User: The target is a YrhA family protein from an unclassified Brenneria.

Target sequence: MTEIEAVVIMINRLADQLDYQKNPGYLGLLPYYDFGRKIAIDQPHFWREYGAFVRLTDGFAIDGTRIFGIESDEESSEYNRLKDNNDWLTLVPDLYDERMDGLIVIGEDGTDTFVYDTVSQRFEHA

Starting nanobody, numbered sequentially along the chain: QVQLVETGGGLVQPGGSLRLSCTASGFTSNPPLATWYRQAPGKQRELVAVITRHFNFTNYTDSVRGRFTISRDNTKNMVYLQMNSLKPEDTAVYYCNVYKNESWGQGTQVTVSS

Modelled complex:
Amino acid sequence: MTEIEAVVIMINRLADQLDYQKNPGYLGLLPYYDFGRKIAIDQPHFWREYGAFVRLTDGFAIDGTRIFGIESDEESSEYNRLKDNNDWLTLVPDLYDERMDGLIVIGEDGTDTFVYDTVSQRFEHA
Amino acid sequence: QVQLVETGGGLVQPGGSLRLSCTASGFTSNPPLATWYRQAPGKQRELVAVITRHFNFTNYTDSVRGRFTISRDNTKNMVYLQMNSLKPEDTAVYYCNVYKNESWGQGTQVTVSS
């Protein structure tokens, strides 16, 4: 079972339990963000897998479990966009922390942070 | 509308300790960054400490490193600054803030004087 398949199964289970309407899929061009932190811009494995997820639902937030989307809610202070959870070094460049090198933060639950590790090319939780 | 309330300031002697608290509200998920700043009279507001939402990584300006500790309680939307070994040059109004928020609270006064 791929990491994305496991996430989709979890989302479908939660949506069914809570009668939740999922966000519509993201239909725009994939943005290929410059995440900095020694992350190459093109990241083809990440954008293939994460891109497939956001085509199905542009992020999701149910009962404290969330996967960040691309255009979820731009006017909200909910902090649910992939960009907002990965560009904080542009705000505090002098306080760079190398432990985030190579990691794209993609989501969270009440216990773990979900990441894509660009060095190992794996979706992980920590 | 994000709302920030700083508490815990006071008058202490050099070498003393204080713990500041920041209550942040007006959002339903934790911001990616939380920060403490301070502003002494006649000076610009300066960054003191930062903590990330993800992994709780912390960093500090050099003048406080090893003496101050930033932390957060995710269940209460609270951010803290534990200040030990306080010096007169730490005297300032302390403010917290969060990712991309342009509003400030009233701050909390810390005065270190013998």

Reply: All structures and outcomes here are computed, with nothing measured in a lab.

User: Is T52I an improvement or a regression over the starting nanobody?

Reply: A large predicted improvement, so it becomes the baseline. This CDR2 position lies against the target's helical W88 before and after. Replacing threonine's hydroxyl with hydrocarbon probably suits that aromatic surface. The binder's neighbouring R53 also gains contacts with target F68 and N80.

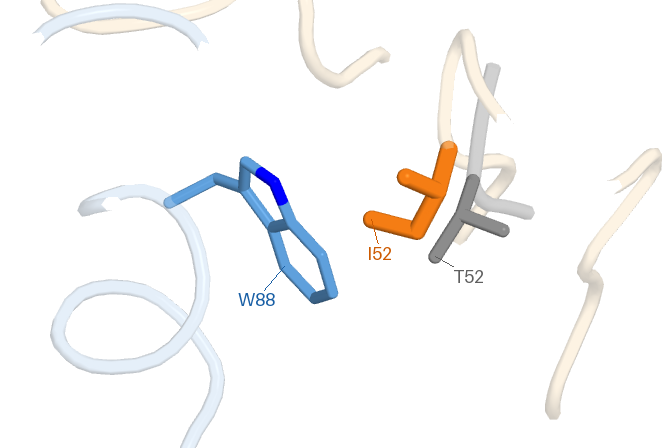
T52I beside target W88, with the old side chain gray, the new one orange and target residues blue. Throughout, dashed lines are the polar contacts of just the one model drawn; the description keeps to bonds found in a majority of the models.

User: What's the verdict on F57S?

Reply: Unfavourable, with weaker predicted binding. In CDR2, phenylalanine covers target D97, R99 and M100. Serine hydrogen-bonds to D97 but leaves the other two, and that bond apparently cannot replace the nonpolar contact.

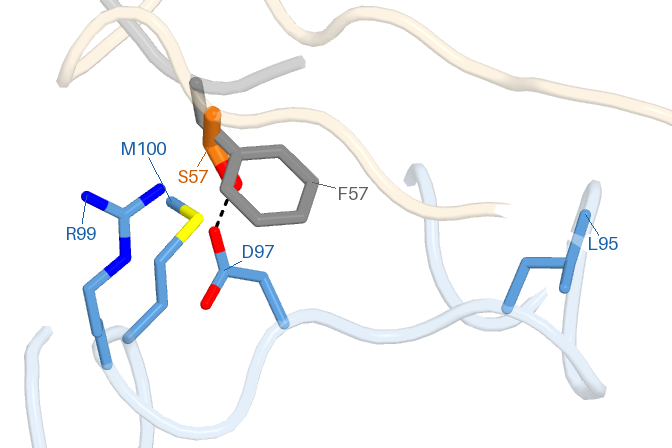
F57S with target L95, D97, R99 and M100.

User: Should V50F go into the affinity-maturation round?

Reply: Yes; it is predicted to boost binding and joins the baseline. Valine at this CDR2 position meets target V92 and L95. Phenylalanine keeps both and reaches W88, probably filling out the hydrophobic patch, although the binder's F55 loses some contacts.

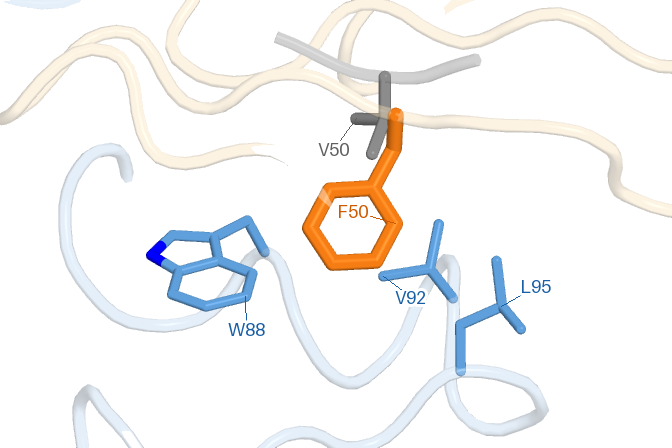
V50F with target W88, V92 and L95.

User: Does Y99W improve on the baseline or fall behind it?

Reply: It falls far behind in predicted binding. The CDR3 tyrosine nestles among target Y79, D84, D87, W88 and L91, hydrogen-bonding to D87. Tryptophan is bulkier and lacks the hydroxyl, so it may not fit, but the mutant's placement is too uncertain to describe its contacts.

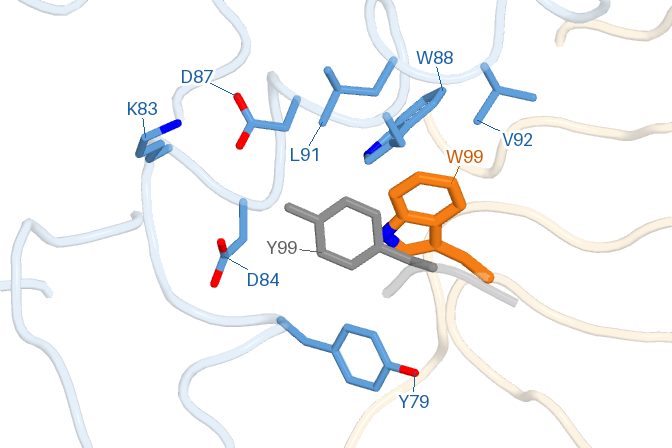
Y99W with target Y79, K83, D84, D87, W88, L91 and V92.

User: How do you judge F57I+T58F?

Reply: Unfavourable: modelled binding weakens. Isoleucine keeps position 57 against target R99 and M100 and adds D97, while position 58 retains its backbone hydrogen bond to R99. These contacts don't explain the decline, and this mutant alone cannot assign it to either change.

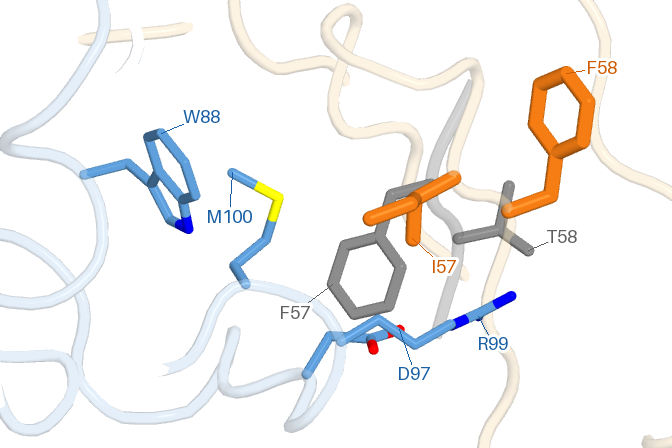
F57I+T58F with target W88, D97, R99 and M100.

User: Does P32A belong in the maturation round?

Reply: No; it is expected to undermine binding severely. The CDR1 proline rests against target Y79, D84 and N85, whereas alanine only grazes D84. The binder's P31 also loses Y79, suggesting that the ring both supplies contact and shapes the loop.

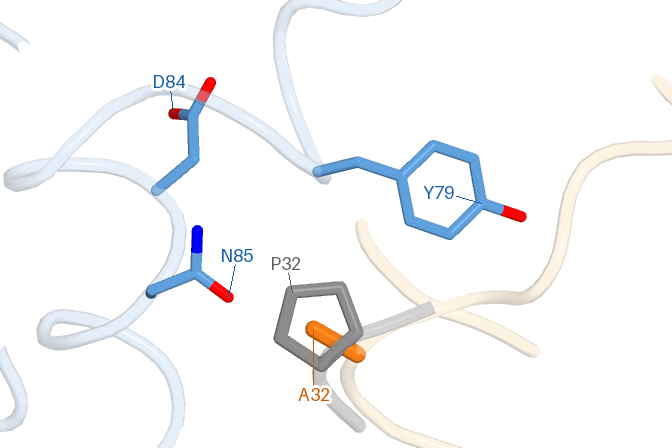
P32A with target Y79, D84 and N85.

User: Is T35I a step forward or back?

Reply: Neither; predicted binding is on par, so the baseline stands. Threonine, at the end of CDR1, just brushes target V92, while isoleucine reaches L95. Other contacts come and go, perhaps cancelling any gain.

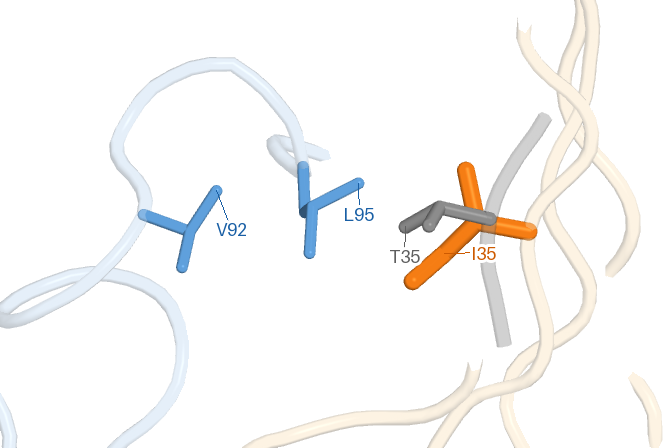
T35I with target V92 and L95.

User: What's the verdict on N30D?

Reply: Unfavourable, with weaker computed binding. This CDR1 asparagine lightly touches target Y79 and E108, and aspartate keeps only the Y79 contact. A negative charge near E108 is plausibly repelled.

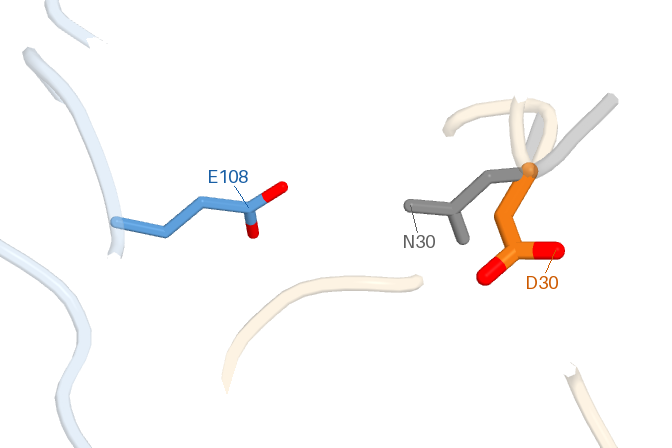
N30D with target E108.

User: Should Y99L go into the round?

Reply: No; predicted binding drops sharply. Leucine still meets target Y79, D84 and L91, and its backbone hydrogen-bonds to Y79, but it loses W88 and the bond to D87. Together with the tryptophan mutant, this suggests the site wants tyrosine's particular size and hydroxyl.

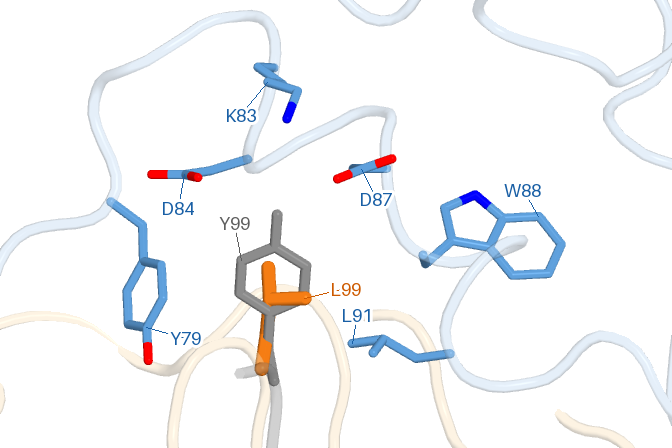
Y99L with target Y79, K83, D84, D87, W88 and L91.

User: Is R53N+F55L an improvement or a regression?

Reply: A large predicted regression. In CDR2, R53 forms a salt bridge with target E108, lies against F68 and hydrogen-bonds to N80, N85 and the backbone of E78 and Y79. F55 covers target M100, T113 and V115. Neither replacement holds a lasting contact, so either loss, or both, could be responsible.

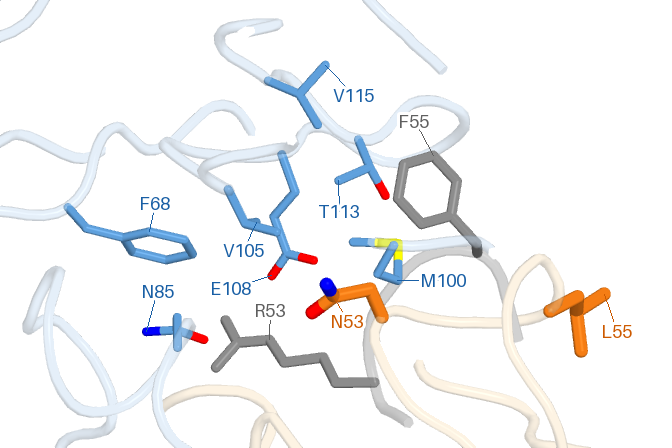
R53N+F55L with target F68, N85, M100, V105, E108, T113 and V115.

User: What do you make of I52L+H54N?

Reply: Unfavourable: predicted binding is weaker. Leucine stays against target W88, as isoleucine does. The CDR2 histidine touches target F68, V105 and T113 and hydrogen-bonds to N85; asparagine keeps only V105 and bonds to E108 instead. The contacts shift mostly at position 54, but neither change is isolated here.

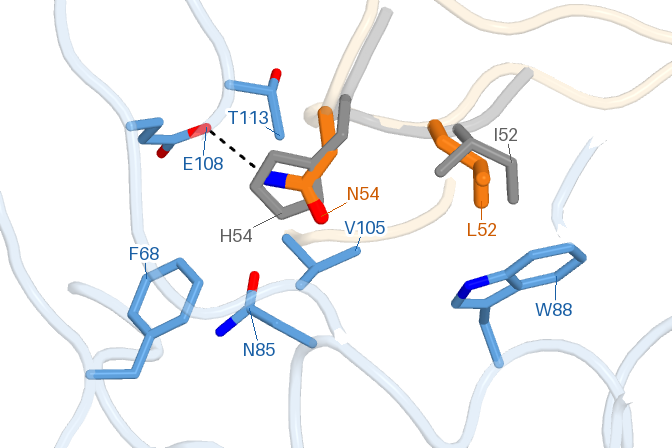
I52L+H54N with target F68, N85, W88, V105, E108 and T113.

User: Is I52V worth including?

Reply: It's optional; modelled binding is about the same, so the baseline keeps isoleucine. Valine also sits against target W88. Since it resembles threonine in size, the earlier gain probably owes more to nonpolar character than to length.

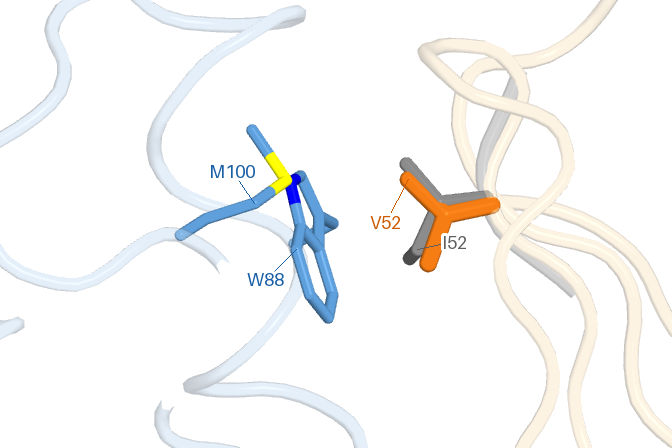
I52V with target W88 and M100.

User: Is F57R better or worse than the baseline?

Reply: Worse, by prediction. Phenylalanine contacts target R99 and M100. Arginine loses M100 and brings its positive charge close to R99, which likely repels it.

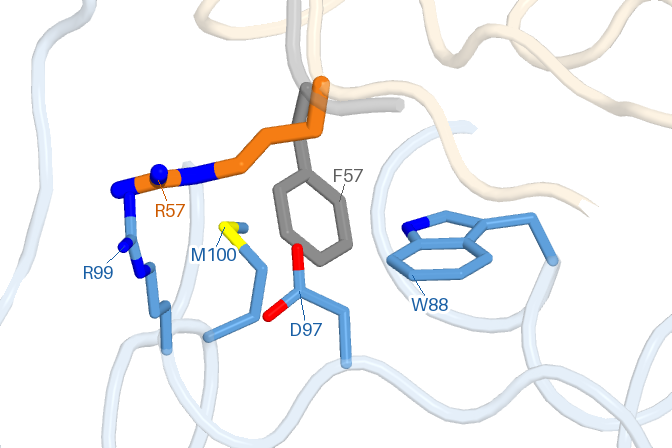
F57R with target W88, D97, R99 and M100.

User: What's the verdict on F55E?

Reply: Strongly unfavourable for predicted binding. The ring lies on target M100, T113 and V115, a largely nonpolar surface where burying a carboxylate would probably be costly. The mutant has no reliable modelled position, so its contacts are unknown.

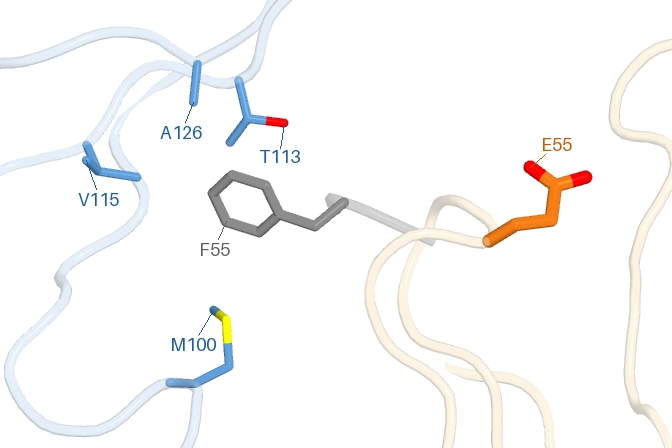
F55E laid onto the baseline's pose, with target M100, T113, V115 and A126.

User: Should F57I go into the round by itself?

Reply: Yes; it is predicted to strengthen binding and enters the baseline. Isoleucine keeps phenylalanine's contacts with target R99 and M100 and adds D97, while the binder's L33 and T35 reach target L95. A compact hydrophobic side chain may seat this face better. The result also points to T58F as the liability in the earlier pair, at least alongside I57.

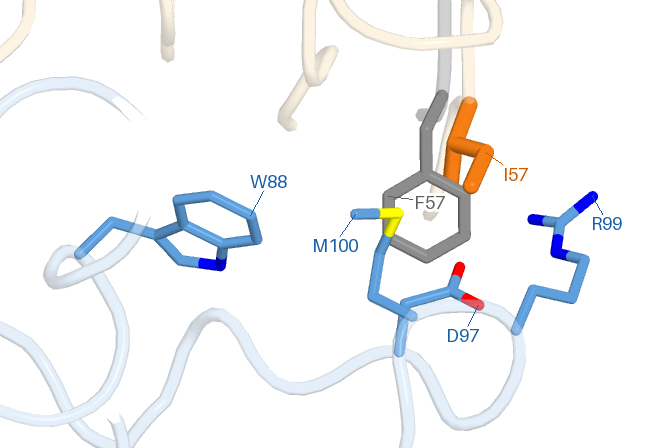
F57I with target W88, D97, R99 and M100.

User: Is L33F an improvement or a regression?

Reply: Neither; it is computed to perform on par, and leucine stays. This CDR1 side chain contacts target W88 and L95, and phenylalanine adds V92. However, the binder's Y99 loses W88 and its F50 loses D97, so the extra bulk may simply trade contacts.

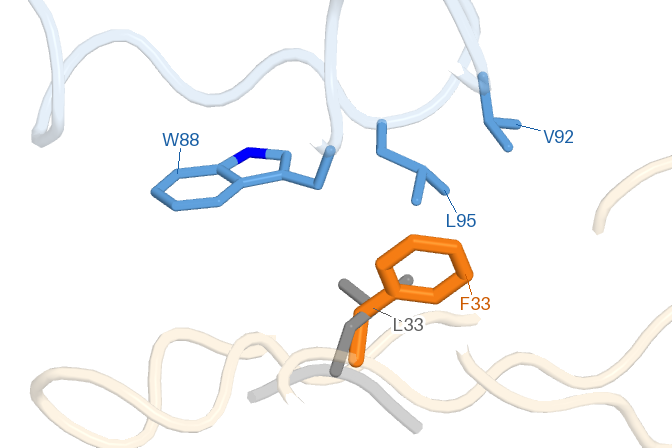
L33F with target W88, V92 and L95.

User: How do you judge P31V+H54A?

Reply: Favourable: predicted binding improves, and both changes join the baseline. In CDR1, valine touches target Y79 as proline does. Alanine keeps target V105 but gives up histidine's contacts with F68, N85 and T113, while the backbone of binder F55 gains a hydrogen bond to T113. The loops may settle more comfortably, but neither change can take the credit alone.

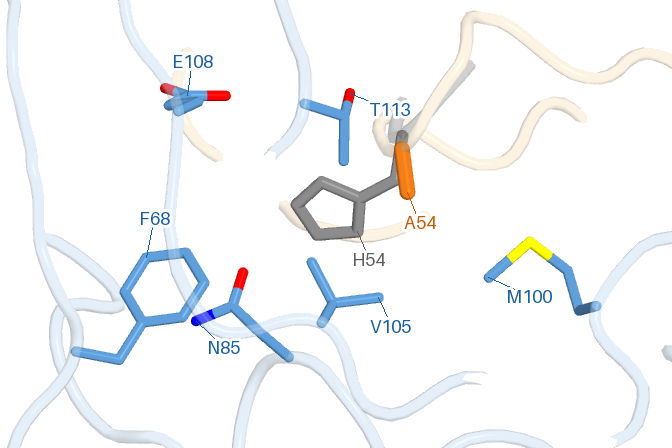
H54A with target F68, N85, M100, V105, E108 and T113.

User: Does P32I belong in the round?

Reply: No; it is expected to weaken binding. Isoleucine keeps target N85 and reaches W88, but abandons proline's contacts with Y79 and D84. The binder's Y99 also loses Y79 and its hydrogen bond to D84. As with alanine, proline's shape seems hard to replace.

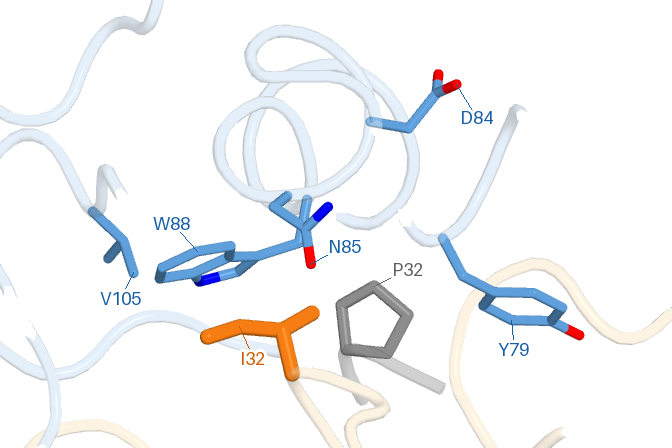
P32I with target Y79, D84, N85, W88 and V105.

User: Is I52L alone a step forward or back?

Reply: Neither; predicted binding is on par, and isoleucine stays. Both side chains lie against target W88, though the binder's L33 and Y99 lose touch with it in the mutant. This tolerance casts suspicion on H54N in the earlier pair, although the baseline has since changed.

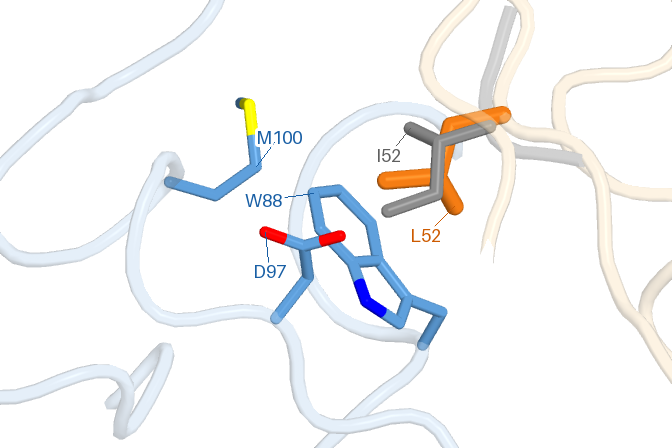
I52L with target W88, D97 and M100.

User: Which design comes out best overall?

Reply: The one carrying P31V+V50F+T52I+H54A+F57I. Its predicted binding is far better than the starting nanobody's, and its interface is modelled with confidence.

Final sequence: QVQLVETGGGLVQPGGSLRLSCTASGFTSNVPLATWYRQAPGKQRELVAFIIRAFNITNYTDSVRGRFTISRDNTKNMVYLQMNSLKPEDTAVYYCNVYKNESWGQGTQVTVSS

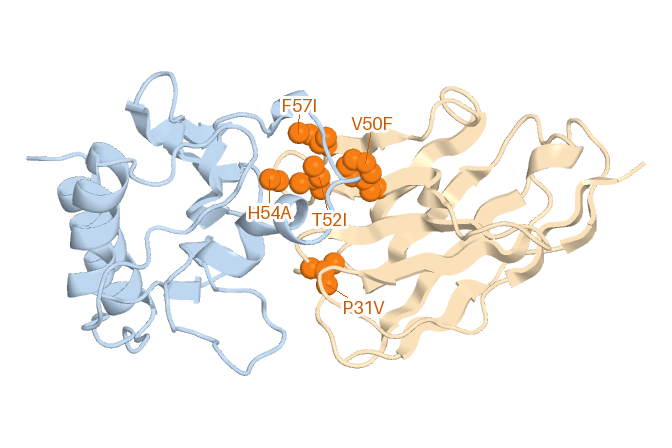
The whole final complex, with the target pale blue, the binder pale orange and side chains that differ from the start as orange spheres.

User: What does this target want from a binder?

Reply: The predictions favour hydrophobic cover over the target's W88 and L95: phenylalanine at binder position 50, an aliphatic residue at 52, and leucine or phenylalanine at 33. They also favour F55 on the target's M100, T113 and V115, and isoleucine at 57 against D97, R99 and M100.

Shape appears decisive around target Y79 and D84, where the binder's P32 and Y99 outperform every replacement tried and the tyrosine hydrogen-bonds to D84 and D87. The binder's R53 pairs with target E108 and looks worth keeping, though it is never changed alone. Likewise, V31 and A54 are supported only as a pair.

The predictions argue against negative charge at binder positions 30 and 55, serine or arginine at 57, and probably phenylalanine at 58 and asparagine at 54. Extra bulk at 33 or 35 brings no predicted gain.